Scientist: The binder covers a largely hydrophobic patch of helix, strand and loops on a bacterial phosphoesterase.

The target sequence is: MWLIISDTHDNIPKIRQFLDEAKRRNVTHIFHCGDVISPFALAEFLKQDCDFYGVFGNNDGEKILLNQKSSGRMKKGPAELIISKYRILMMHEPISIDAFLEANFFDFVFYGHTHKVDVRKSSKTVVLNPGDASGYLSNQATAVFLEPETGQLEVYHL

The starting minibinder, with 72 residues and two helices, is: HHISPRARRQNAHLRRAIAEFRQYIAELQAEDAADAGDGSPEARAARRQRKSNIRMFRNYIRKFQRIIRDNQ

Backbone model:
Amino acid sequence: MWLIISDTHDNIPKIRQFLDEAKRRNVTHIFHCGDVISPFALAEFLKQDCDFYGVFGNNDGEKILLNQKSSGRMKKGPAELIISKYRILMMHEPISIDAFLEANFFDFVFYGHTHKVDVRKSSKTVVLNPGDASGYLSNQATAVFLEPETGQLEVYHL
Amino acid sequence: HHISPRARRQNAHLRRAIAEFRQYIAELQAEDAADAGDGSPEARAARRQRKSNIRMFRNYIRKFQRIIRDNQ
């Protein structure tokens, strides 16, 4: 079980609510698509017993510190990952999402920034934007729980 | 030989992406020029990251160009 989350914008109470649900679901990997923003919010993710991967968003100001605190797991996107057998592309601002969906290079493409949930599938690739976990712009705090082996996913909102 | 309507639409999206990648590469190269001569550890790390990103975008351009050719 994976958690895909984005645009948390230092909303620590909502971050903690999502992480409590992640613990109940036995989440093993957390993918943060950017706009964390502070090292204090990052620390909430890093104290979990999960692997964490993140890309910087446009509002992440403390990039050097975020990179250091995460042991290099917060970095500038677009970023390519191989997790188990899955090829993953992560970014904050969407770059050529339609082309990546159609090219079938990746098993997953995760992005953020728009604060809008997006779930699209091609023959190989699943594209996900989990929405904003802060709820500040959409008035609905959302994230995605994904089972990579089955491809089953849930857009979870608080 | 004929190119299917689906392959033609795919090629259109891939060509648009190639143009976007070339623009991102140009922007990253302009940032390199703008911080030329800054020897700070932060500037050196930023230059290394930009080089990695440029290589990544060039790799996508090459791969997308191959898909376009294979759709012949």

Colleague: All structures and binding changes here come from computational predictions, not measurements. Residues numbered above 72 are the target's, and lower numbers are the binder's unless I say otherwise.

Scientist: What does H13K/M56I do?

Colleague: The predicted effect is negative. H13 on helix 1 grazes target D98, A99 and E102, while M56 on helix 2 rests against P78 and E80. The variant cannot be placed reliably, so contacts don't reveal which substitution hurts.

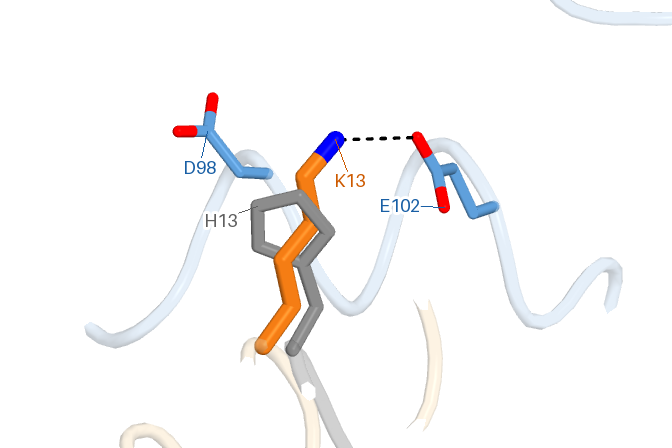
H13K near target D98 and E102, with the old side chain gray, the new one orange and target residues blue. Here and below, any dashes link polar atoms that lie close in one sampled model; the text counts only contacts that most of the models share.

Scientist: And H13A/N53D?

Colleague: Positive in the prediction, making this the current lead. The smaller A13 only brushes A99. On helix 2, D53 turns a faint contact with target K76 into a salt bridge, a plausible source of the gain, though binder Y24 and F57 lose packing.

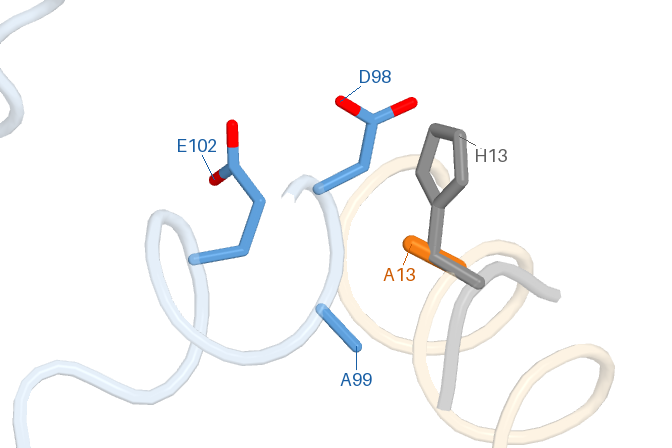
H13A beside target D98, A99 and E102.

Scientist: How does Q10M/K63R fare?

Colleague: It has a negative predicted effect. M10 on helix 1 still touches E102 but cannot make glutamine's hydrogen bond to that residue's backbone. R63 on helix 2 lies against F105 as lysine does, so the lost bond is the likelier cause.

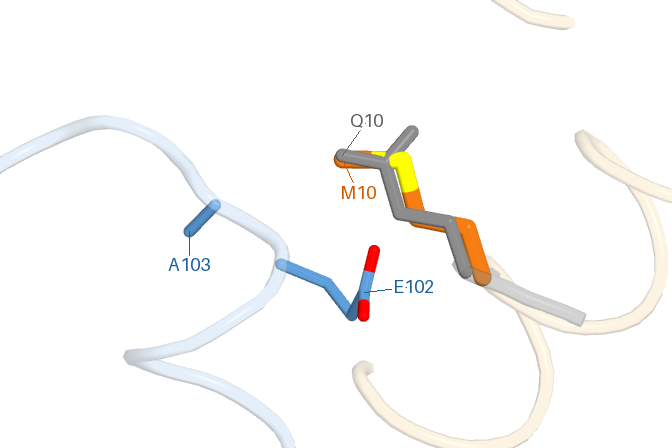
Q10M beside target E102 and A103.

Scientist: What about A17G/D53F/N59V?

Colleague: The predicted effect is strongly positive, and all three substitutions enter the current lead. F53 trades the salt bridge for packing along the target's K76, G77 and P78 loop. G17 hydrogen-bonds through its backbone to S96, which alanine only skims. Removing the methyl may let helix 1 settle closer, since binder A13 and R16 now engage D98. Position 59 has no lasting contact either way, and no substitution can take sole credit.

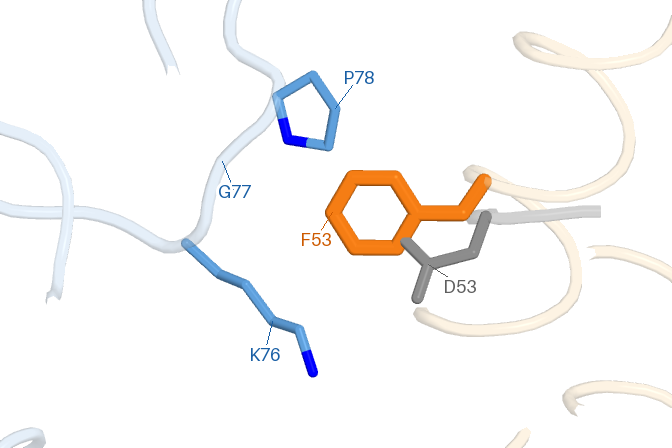
D53F with target K76, G77 and P78.

Scientist: What follows from E20L/F53D/Y60F?

Colleague: A large negative effect on predicted binding. L20 on helix 1 loses glutamate's hydrogen bonds to S96, and D53 exchanges loop packing for the K76 salt bridge. F60 on helix 2 still meets F100 and F106 but lacks the hydroxyl that bonds to E80. Any of these could contribute.

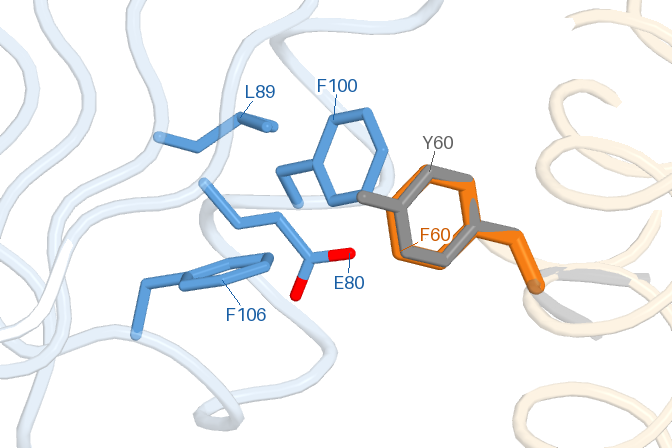
Y60F among target E80, L89, F100 and F106.

Scientist: And L14K/F64Y?

Colleague: This step is predicted to be strongly negative. In the current lead, L14 on helix 1 and F64 on helix 2 both cover target A99 and A103. Added charge or polarity may suit that hydrophobic spot poorly, but there is no dependable pose to confirm it.

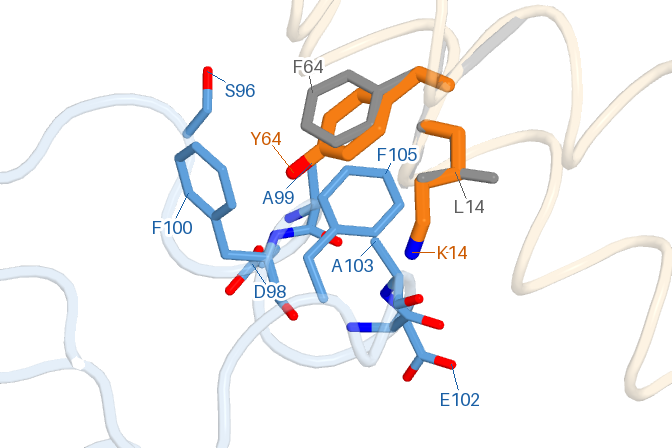
L14K/F64Y laid onto the earlier design's pose, with target S96, D98, A99, F100, E102, A103 and F105.

Scientist: How about Y24M/M56V/Y60K?

Colleague: The computed effect is strongly negative. M24 on helix 1 preserves contact with I95, while V56 loses a light touch on P78. K60 forms a salt bridge with E80 and reaches F100, but no longer F106. Charge pairing may be a poor substitute for the aromatic ring.

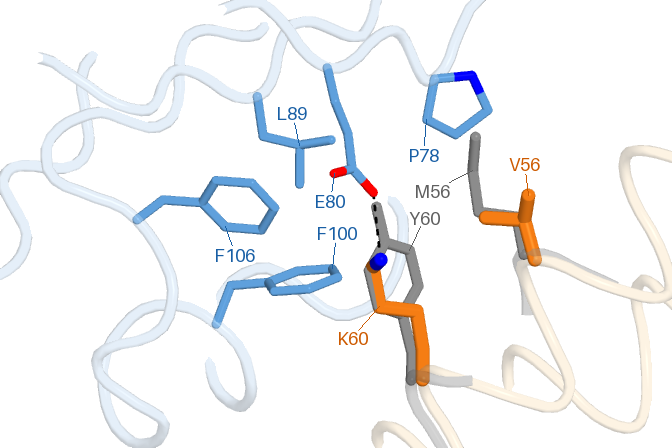
Y60K and M56V with target P78, E80, L89, F100 and F106.

Scientist: What happens with G17L/Y60V?

Colleague: The prediction is sharply negative. L17 presses against A99 and F100 in place of glycine's bond to S96, and the short V60 hardly reaches E80 or the nearby rings. The binder shifts, perhaps because one helix gains bulk where the other loses it.

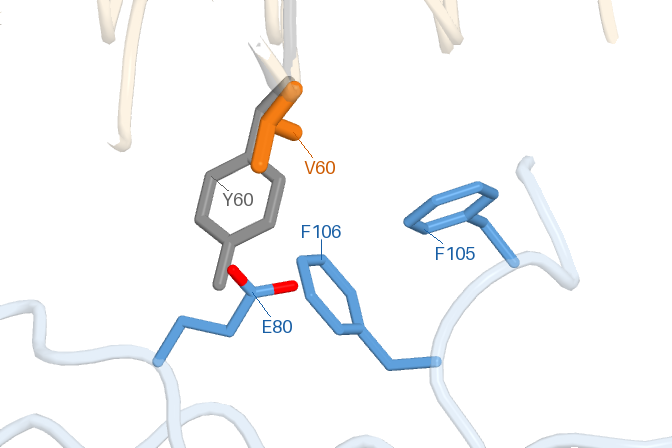
Y60V with target E80, F105 and F106, the old binder laid onto the new pose.

Scientist: And E20D/F53W/F64L?

Colleague: Its modelled effect is negative. W53 keeps the loop contacts and adds a hydrogen bond to the P78 backbone. However, the shorter D20 retains only its bond to the S96 side chain, and L64 holds F105 while losing A99, F100 and A103. Those losses may outweigh anything tryptophan offers.

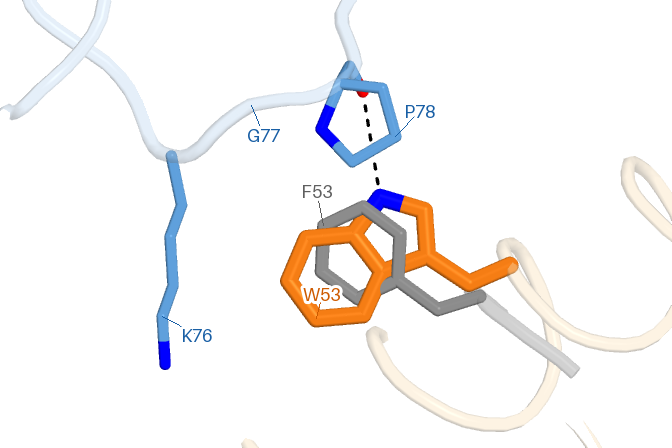
F53W with target K76, G77 and P78.

Scientist: What does L28Y/V59N give?

Colleague: A positive predicted effect, so it becomes the current lead. Y28 on helix 1 just reaches K76, whereas leucine makes no stable contact. Position 59 returns to asparagine, still off the interface. Binder R16 loses its salt bridge and E20 its bond to the S96 side chain, so the contacts don't readily explain the gain.

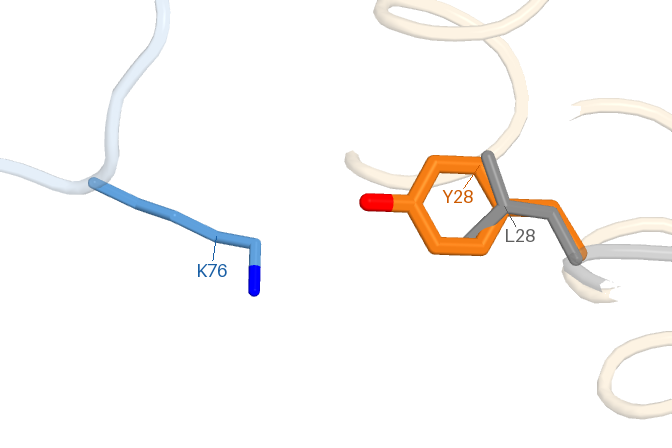
L28Y near target K76.

Scientist: What about A13D/E20L?

Colleague: The expected effect on binding is strongly negative. The binder adopts a different pose, with D13 pairing with target K14 and L20 grazing target I12. In the previous pose, aspartate would face acidic D98 and E102, and leucine could not bond to the S96 backbone. Both may disfavor that site.

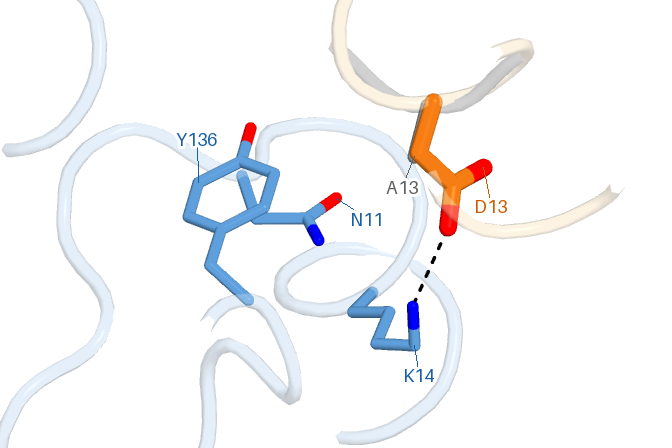
A13D with target N11, K14 and Y136, the old binder laid onto the new pose.

Scientist: And A13E/F53I?

Colleague: Neutral in the prediction, so the current lead stays. E13 keeps alanine's contacts with D98 and E102 despite the like charge, so an acid at 13 need not be disruptive. I53 misses G77 but still covers K76 and P78, suggesting that an aliphatic side chain can serve there.

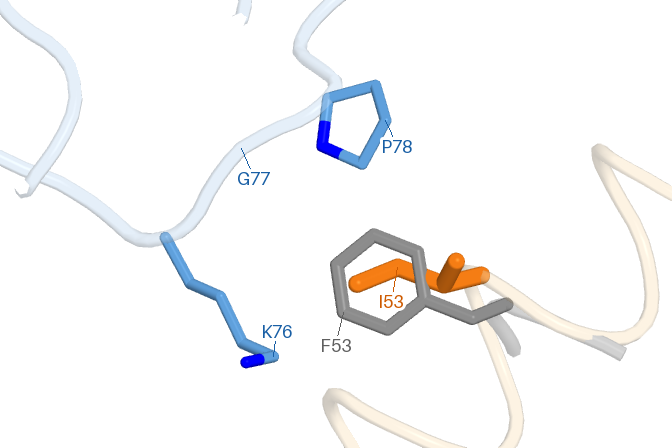
F53I with target K76, G77 and P78.

Scientist: How does A13I/F53D/F64Y compare?

Colleague: Predicted binding is about unchanged, and nothing is carried forward. I13 adds contact with A99, D53 swaps loop packing for the K76 salt bridge, and Y64 keeps phenylalanine's contacts while hydrogen-bonding to S96. Gains and losses may cancel. Since tyrosine fits here, L14K looks the likelier problem in L14K/F64Y.

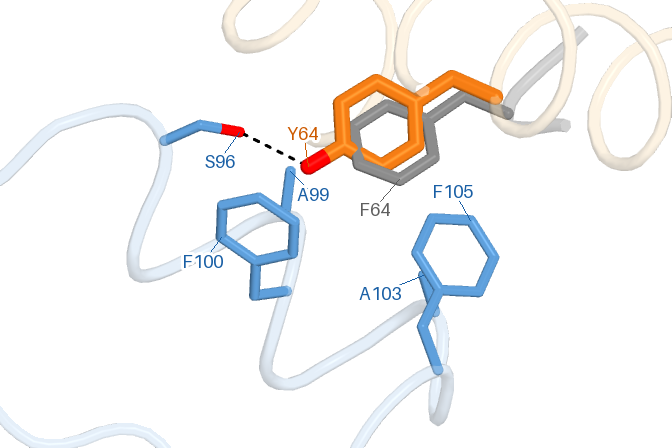
F64Y among target S96, A99, F100, A103 and F105.

Scientist: What of E20L/F53D?

Colleague: That pair has a negative predicted effect. L20 stays against I95 but loses the bond to the S96 backbone, and D53 again replaces loop packing with a salt bridge. The drop is larger in the step that includes Y60F, hinting that Y60's hydroxyl matters, although the leads differ.

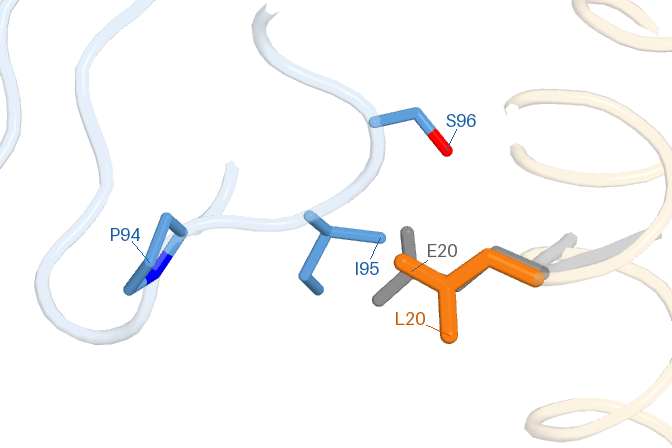
E20L beside target P94, I95 and S96.

Scientist: And F21I/F57L/F64I?

Colleague: Strongly negative, by the prediction. I21 on helix 1 loses I95 and F100, L57 on helix 2 loses P78, and I64 keeps only F105. The smaller side chains probably cannot fill the space that the rings occupy.

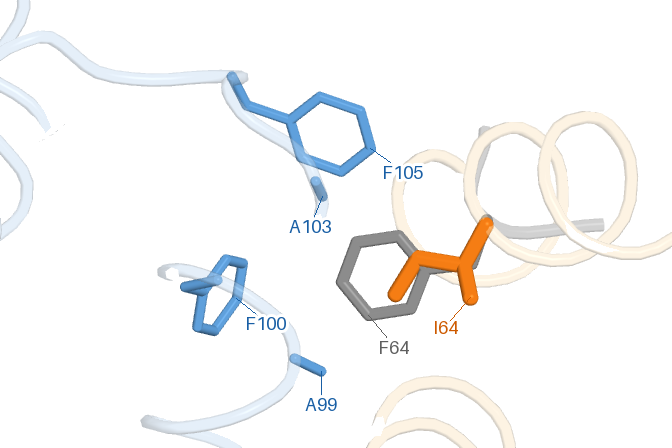
F64I among target A99, F100, A103 and F105.

Scientist: What does L14F/Y24M change?

Colleague: The predicted effect is neutral, leaving the current lead in place. F14 keeps leucine's contacts with A99 and A103 and adds E102, while M24 meets I95 as tyrosine does. Binder R16 regains its salt bridge to D98 but G17 loses its bond to S96, possibly an even trade.

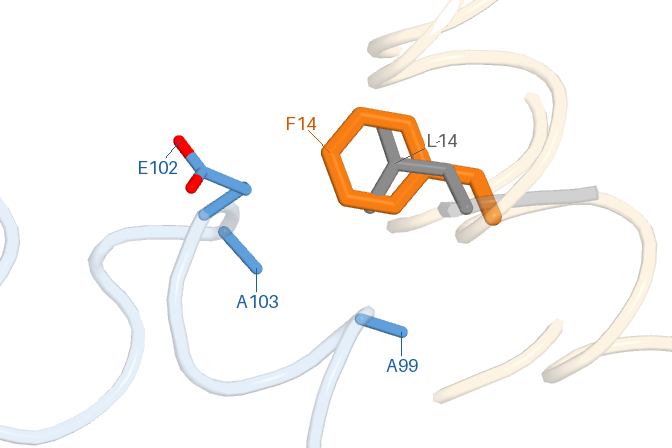
L14F beside target A99, E102 and A103.

Scientist: Which design ranks highest overall?

Colleague: The lead from the L28Y/V59N step. It differs from the start by H13A/A17G/L28Y/N53F, and its predicted binding is far better, with a confidently modelled interface.

Its sequence is: HHISPRARRQNAALRRGIAEFRQYIAEYQAEDAADAGDGSPEARAARRQRKSFIRMFRNYIRKFQRIIRDNQ

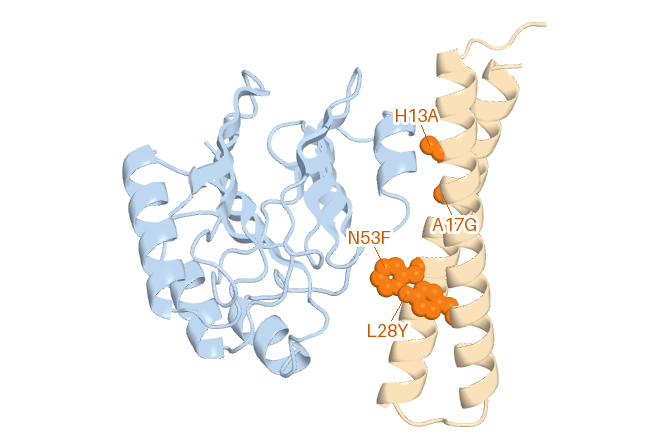
The whole final complex, with the target pale blue, the binder pale orange and side chains that differ from the start as orange spheres.

Scientist: So what does this target want from a binder?

Colleague: The predictions favor an aromatic core, with binder F21, Y60 and F64 around target F100, and Y60 also bonding to E80. Tyrosine appears acceptable at 64. Along helix 1, they favor a hydrophobic residue at 14, glycine at 17 beside S96, and hydrogen bonds from Q10 and E20 to the target backbone. A hydrophobic side chain at 53 suits the loop from K76 to P78, with binder F57 and Y28 nearby, while 13 and 24 tolerate some variety.

They disfavor shrinking the core rings, putting lysine at 14, adding bulk at 17, and removing the hydrogen-bonding groups at 10, 20 or 60. Because the substitutions come in combinations, each preference remains an inference.